The target was an RNA-binding protein from Caballeronia choica, or possibly one domain of it: MADLWMGNVEPGTTDEEIKEFLIKYGFPPFDAIEHIEGDGSRPAVLLTFAGVGPEALRHLQPRVHDMFWKNHKINVQVMKDRSE

The starting design was a 125-residue nanobody, numbered here sequentially along the chain: QVQLQESGGGLVQAGGSLRLSCAASGRHFRYLSMGWFRQAPGKEREFVAAIEWSEGTTKYVDSVKGRFTISRDNSKNTVYLEMNSLKPEDTAVYYCGAKWPDGDPVTGPSGIDYWGQGTQVTVSS

Backbone model:
Amino acid sequence: MADLWMGNVEPGTTDEEIKEFLIKYGFPPFDAIEHIEGDGSRPAVLLTFAGVGPEALRHLQPRVHDMFWKNHKINVQVMKDRSE
Amino acid sequence: QVQLQESGGGLVQAGGSLRLSCAASGRHFRYLSMGWFRQAPGKEREFVAAIEWSEGTTKYVDSVKGRFTISRDNSKNTVYLEMNSLKPEDTAVYYCGAKWPDGDPVTGPSGIDYWGQGTQVTVSS
């Protein structure tokens, strides 16, 4: 199980659009999604992947980090293991 | 979503020490980068110290290097500022700030998602 942070996502982007985008770049489908507003200027999602560890996500993360998607440069970070 | 509460301020003589605490409520504290800031009367809020979420990297404003230490305890959802060798120039309201990952380190008040209410530190001669 591992978490991925995806920040600066275009407002109004659907959960399915996010899932399809990540699958296109080699990610497995995420199992859960939480929306994080912060101060409202940089909406983010926290994604949970039940079937993989952080190392798998670290291998995939460079494929999408700093990519322009839906008119925004997205910020993608592999979060620490939940067991920590 | 996240609430921050500072404590530990007070009146201290020059050369003395104080330890500030910032307790966070809410989820995912370990993903927040944390900072301490201060605001003296008539001045703007300025950066003091930060500790990043990912590797725990710390930064300090030059005027406090060697005197102040920032640390965090993720099991207690708390960040600390240990202040030693205090000077009258350190007198200010001290604020805790937090932000979610955005690719930039904490270096100033810009980009902070959540603020505490502040705690007064007064250093007398």
């Amino acid at each position: 199980m591992a978490d991925l942070w995806m920040g600066n996502v275009e407002p109004g982007t659907t959960d399915e659009e996010i899932k399809e985008f990540l699958i296109k770049y080699g990610f497995p489908p995420f199992d859960a999604i939480e929306h994080i507003e912060g101060d409202g200027s940089r909406p983010a999602v926290l994604l949970t992947f039940a079937g993989v560890g952080p190392e798998a996500l670290r291998h995939l993360q460079p494929r999408v980090h700093d990519m322009f998607w839906k008119n925004h440069k997205i910020n993608v970070q592999v979060m620490k293991d939940r067991s920590e | 979503q996240v609430q921050l509460q500072e404590s530990g301020g007070g009146l201290v003589q020059a050369g003395g020490s104080l330890r500030l605490s910032c307790a966070a409520s809410g989820r995912h504290f370990r993903y927040l980068s944390m900072g301490w800031f201060r605001q003296a009367p008539g001045k703007e809020r300025e950066f003091v110290a930060a500790i990043e979420w990912s590797e725990g990297t710390t930064k300090y404003v030059d005027s406090v290097k060697g005197r102040f230490t920032i640390s965090r305890d993720n099991s207690k959802n708390t960040v600390y500022l240990e202040m030693n060798s205090l000077k009258p120039e350190d007198t200010a309201v001290y604020y805790c700030g937090a932000k979610w990952p955005d690719g930039d380190p904490v270096t100033g008040p810009s980009g902070i998602d959540y603020w505490g209410q502040g705690t007064q530190v007064t250093v007398s001669s």

All structures and outcomes below came from computational prediction and may not reflect real binding.

The nanobody lay across the target's strands and adjoining loops. In CDR1, R27 and H28 engaged target E34, while Y31 hydrogen-bonded to target D3 and rested against L46 and M79. In CDR2, W53 covered target Q77 and M79. In CDR3, W100 and P101 met target W5, and D102 and D113 both formed salt bridges with target R42.

## Mutant 1

D102G/G111T/I112S gave a predicted loss of binding relative to the starting design. Glycine at 102 gave up the salt bridge to target R42 and the backbone hydrogen bond to target N75. T111 lost the backbone bond that glycine had made to R42, and S112 drifted from target D39. Binder D113 also left target G38 and D39, suggesting a general loosening of CDR3.

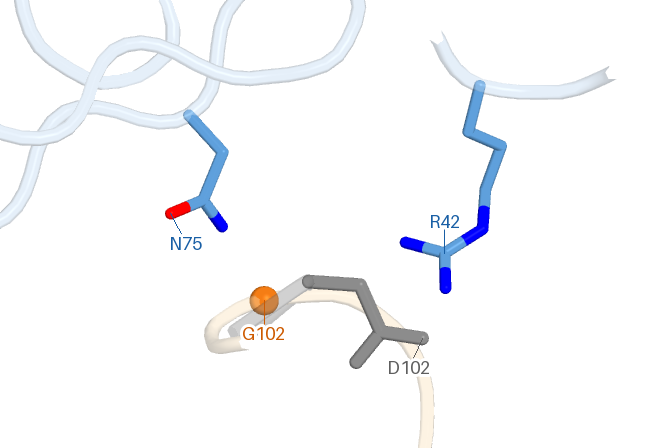
D102G beside target R42 and N75, with the old side chain in gray, the new in orange and target residues in blue. These views use one predicted model apiece and draw its polar contacts as dashes; the description keeps to bonds found in a majority of the models.

## Mutant 2

Against the parent sequence, still the starting design, P101I ranked lower for predicted binding. Isoleucine kept proline's contact and backbone hydrogen bond with target W5 and also reached target Q77 and M79. The contacts did not explain the loss; proline's rigid ring may have helped shape the loop.

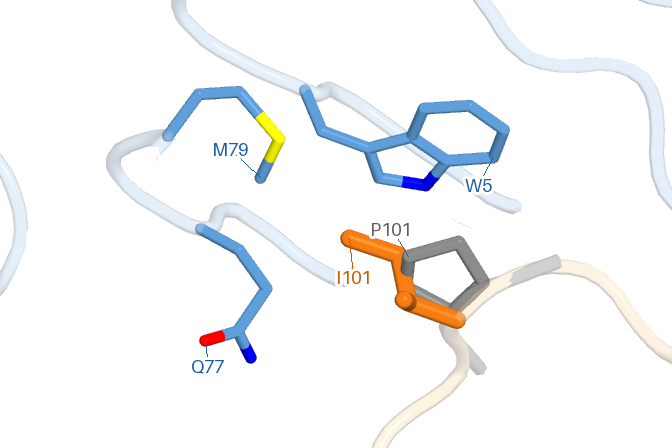
P101I with target W5, Q77 and M79.

## Mutant 3

With W100Y/D102E/V106I, binding was expected to weaken. Y100 retained target W5 and I36 and added R42. The longer E102 kept its salt bridge and gained a hydrogen bond to W5, while position 106 stayed off the interface. However, binder P101 and G111 lost their backbone bonds to W5 and R42, respectively, which may have outweighed the gains.

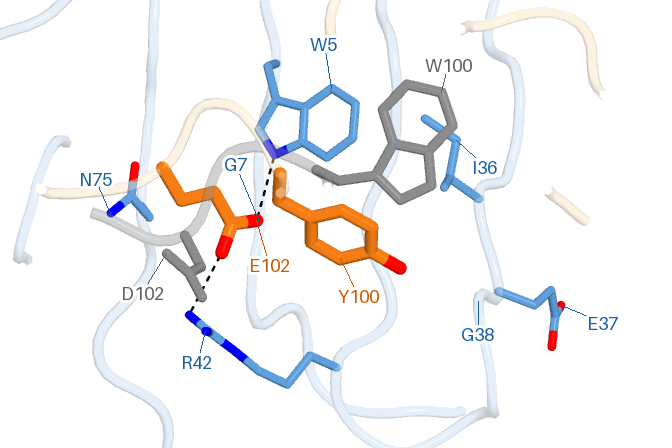
D102E and W100Y near target W5, I36, R42 and N75.

## Mutant 4

R30S/G103F/D104Y plausibly bound better in the model and became the parent sequence. Serine at 30 removed a positive charge from beside target R82. G103 had only grazed target N75, whereas phenylalanine lay against both K73 and N75. Y104, like the aspartate before it, made no stable contact. Less repulsion and more buried surface were both likely contributors, but were not tested separately.

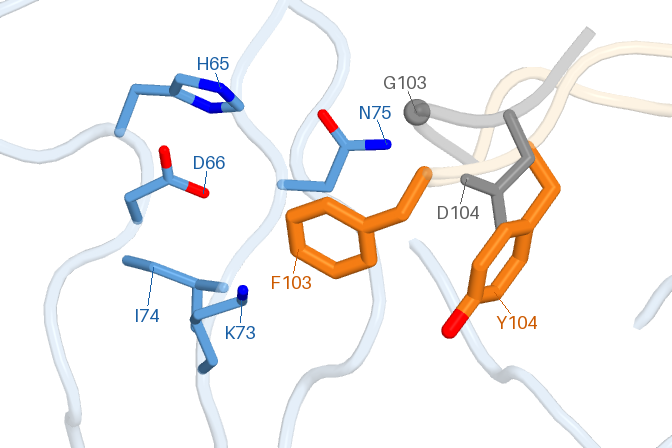
G103F and D104Y with target H65, D66, K73, I74 and N75.

## Mutant 5

S54R/F103Y/D113T was predicted to be a far worse binder than the parent sequence. R54 added hydrogen bonds to target Q77 and the V78 backbone, and Y103 added others to target D66 and the backbone of K73 and I74. T113 still touched target G38 and D39 but lost the hydrogen bond to D39 and the salt bridge to R42. The new polar contacts apparently could not compensate.

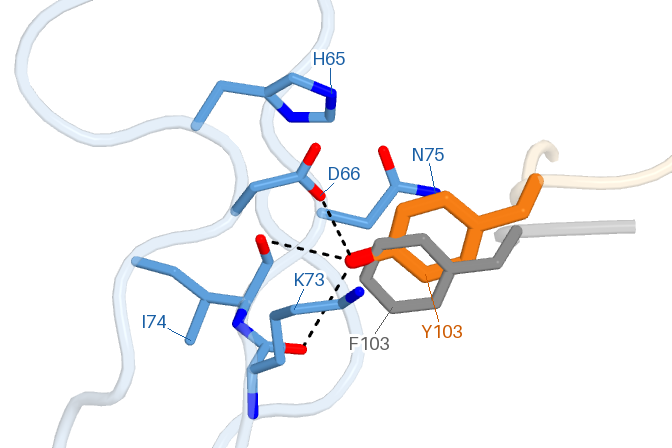
F103Y with target H65, D66, K73, I74 and N75.

## Mutant 6

D102N lowered predicted binding. The neutral amide kept the backbone hydrogen bond to target N75 but could not form aspartate's salt bridge with target R42. That charge pair therefore seemed useful in this parent sequence.

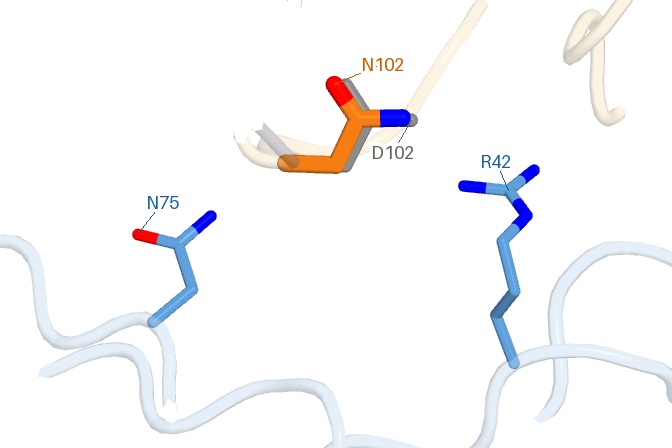
D102N with target R42 and N75.

## Mutant 7

D113K ranked far below the parent sequence in predicted binding, and the model could not place the nanobody reliably. Aspartate had touched target G38, hydrogen-bonded to the D39 backbone and paired with R42. Lysine might have suited the acidic D39, but it would have brought a positive charge toward R42, apparently the more important partner.

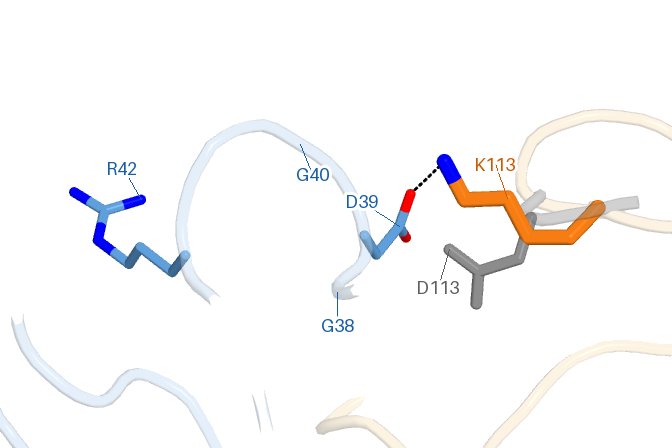
D113K with target G38, D39, G40 and R42.

## Mutant 8

K99Q was expected to strengthen binding and was carried forward. Lysine had been at the edge of contact with target R42, while glutamine had no lasting partner on the target. Binder F103 gained contact with target H65 and I74, although binder D102 lost its backbone bond to N75. Removing a positive charge near R42 may have let CDR3 settle more favorably.

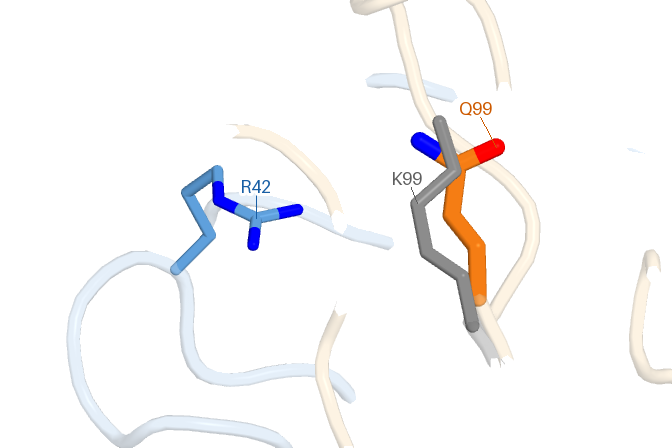
K99Q with target R42.

## Mutant 9

F29M/S54L/Y114T plausibly bound far worse, according to the model. M29 came only marginally into contact with target R82. L54 leaned against target K80 but lost the backbone hydrogen bond present with serine, and binder E55 lost its salt bridge to K80. The smaller T114 no longer reached target G38 as tyrosine had. Both CDR2 and CDR3 thus gave up contacts.

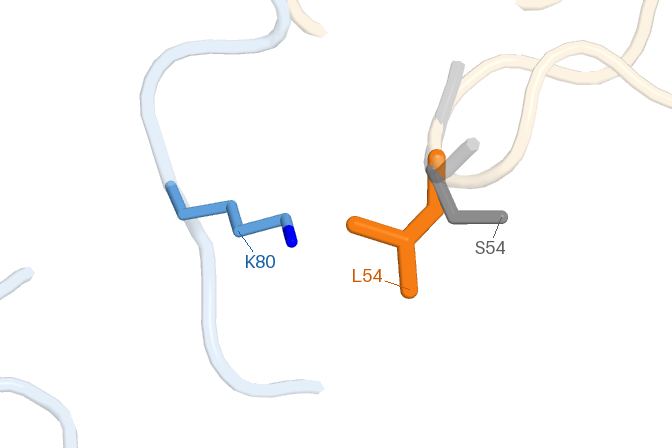
S54L with target K80.

## Mutant 10

Y31M/F103W/Y114L was a far poorer predicted binder than the parent sequence, and the nanobody shifted on the target. M31 kept hydrophobic contact with target L46 and M79 but lacked tyrosine's hydrogen bonds to D3 and the D81 backbone. The larger W103 reached target N8 and hydrogen-bonded to D66 but left H65. L114 lost target G38. No single mutation could be blamed.

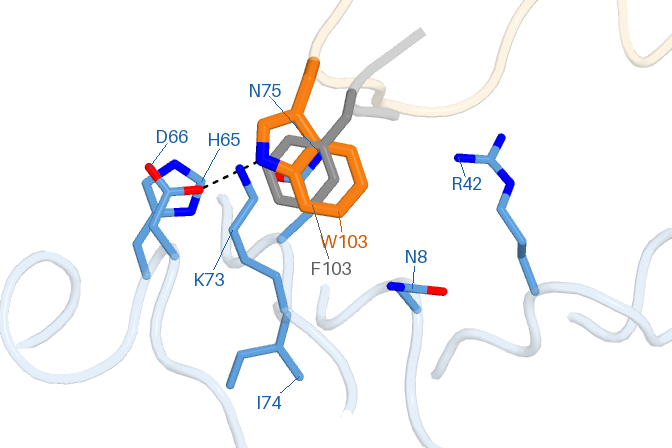
F103W with target N8, H65, D66, K73, I74 and N75.

## Mutant 11

Y104H/D113N/Y114L brought a large predicted loss, with the nanobody again displaced. Y104 lay against target R42 in the parent sequence, and histidine lost that contact. N113 had only a backbone-to-backbone bond with target D39 and no salt bridge to R42, while L114 stayed against target G38. Binder D102 also lost packing with R42, so a weaker hold on this arginine was a likely cause.

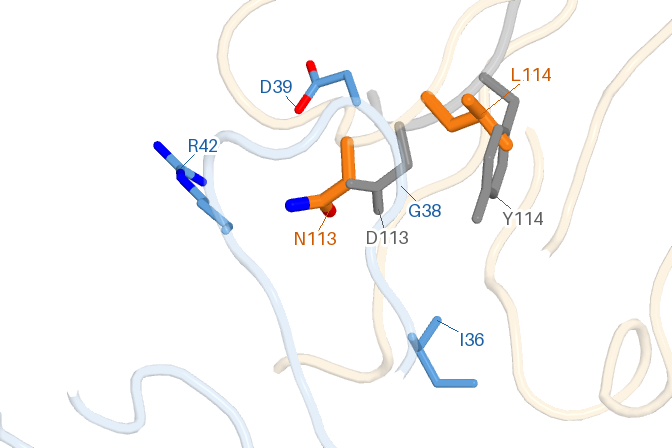
D113N and Y114L with target I36, G38, D39 and R42.

## Mutant 12

Compared with the parent sequence, R27N/P101W/S110F ranked far lower for predicted binding and yielded no trustworthy complex. N27 lacked the charge for arginine's salt bridge to target E34. Bulky rings replaced P101, which had fitted against target W5, and S110, which had skimmed target D39 and R42. Crowding was possible, but the new contacts could not be read.

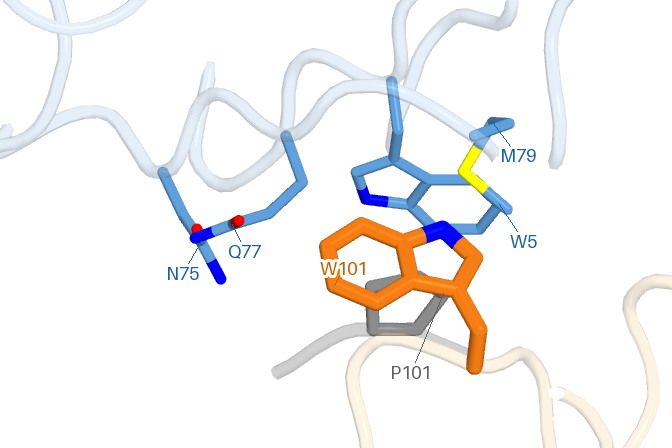
P101W with target W5, N75, Q77 and M79.

## Mutant 13

With G56D/D102N/I112Y, binding was expected to strengthen, and this became the parent sequence. Position 56 remained off the interface, and Y112 only brushed target D39, as isoleucine had. N102 lost the salt bridge but stayed against target R42 and regained the backbone bond to N75. Binder Q1 gained a hydrogen bond to the target G38 backbone, and binder F103 reached target D66.

D102N alone had lowered predicted binding in mutant 6. The intervening K99Q may have made the negative charge dispensable, or the accompanying mutations may have offset its loss.

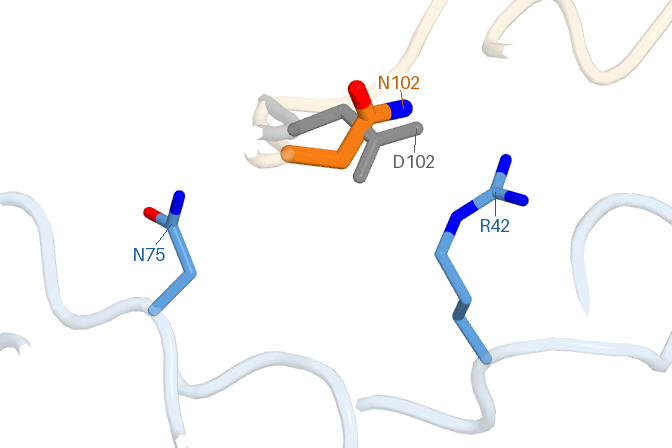
D102N with target R42 and N75.

## Mutant 14

The model suggested that F103Y/G108R/Y112I bound worse. Y103 hydrogen-bonded to target D66 but lost phenylalanine's contact with I74. Position 108 stayed clear of the target, and I112 remained marginal at target D39. Binder Q1, P101 and N102 lost their hydrogen bonds to target G38, W5 and N75, respectively, perhaps costing more than the hydroxyl supplied.

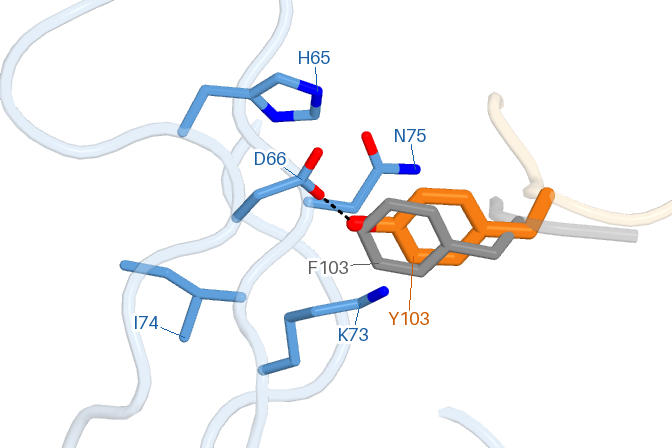
F103Y with target H65, D66, K73, I74 and N75.

## Mutant 15

S110W/G111R/Y112S was predicted to be a far worse binder than the parent sequence. W110 lost serine's faint contact with target R42, and S112 remained peripheral. R111 kept the backbone bond to R42 but placed its own positive charge alongside, a likely source of repulsion. Binder N102 lost its contact with R42, and binder P101 its bond to target W5.

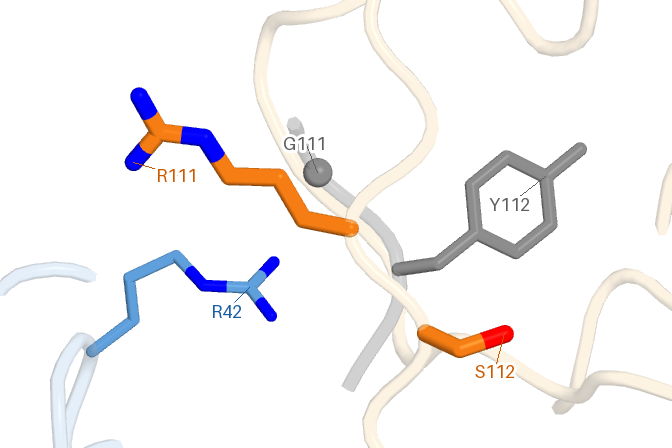
G111R and Y112S with target R42.

## Mutant 16

Y31E/D113I/Y114W caused a large loss of predicted binding, and no dependable placement emerged. E31 would have put an acid near target D3, where tyrosine had hydrogen-bonded. I113 could not pair with target R42, and W114 added bulk where tyrosine had met target G38. Any of these could have contributed.

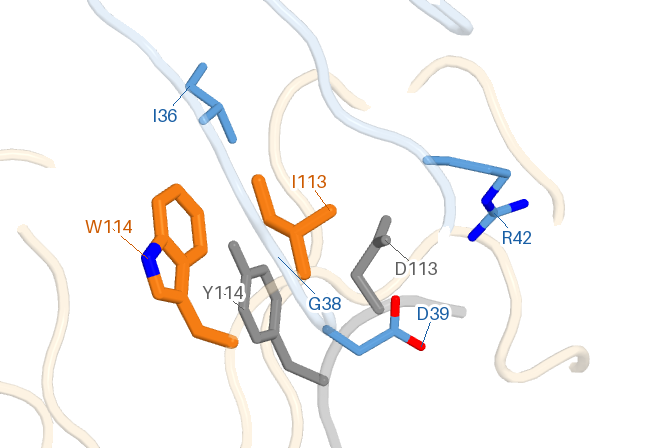
D113I and Y114W with target I36, G38, D39 and R42.

## The final design

The best design was mutant 13, carrying R30S/G56D/K99Q/D102N/G103F/D104Y/I112Y. Its interface was modelled with confidence, and its predicted binding was far better than that of the starting design.

Final sequence: QVQLQESGGGLVQAGGSLRLSCAASGRHFSYLSMGWFRQAPGKEREFVAAIEWSEDTTKYVDSVKGRFTISRDNSKNTVYLEMNSLKPEDTAVYYCGAQWPNFYPVTGPSGYDYWGQGTQVTVSS

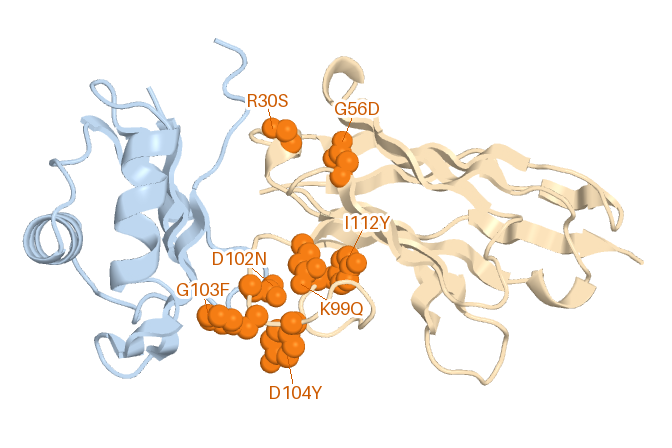
The final complex, with the target in pale blue, the binder in pale orange and side chains that differ from the start as orange spheres.

## What the target wanted

The predictions favored an acidic or neutral setting for target R42, supplied by the binder's D113 salt bridge, G111 backbone, and packing from N102 and Y104. Every mutant that replaced D113 fared far worse, though only D113K was tested alone. Position 102 could be aspartate or asparagine, depending on the rest of the sequence.

Along the target's strands, the predictions favored rings on the binder: W100 and P101 at W5, Y31 at D3, L46 and M79, W53 at Q77 and M79, and F103 across H65, D66 and K73 to N75. Binder R27 and H28 provided polar partners for target E34, and binder Y114 covered target G38. Many of these preferences rested on combined mutations, and W53 and H28 were never varied.

The predictions argued against positive charge near target R42, at binder positions 99, 111 and 113, and possibly near target R82, at position 30. Replacing P101 was also disfavored, as were the mutants with tyrosine or tryptophan at 103 or a large ring at 110. Added contacts did not reliably improve predicted binding, particularly when existing backbone hydrogen bonds were lost.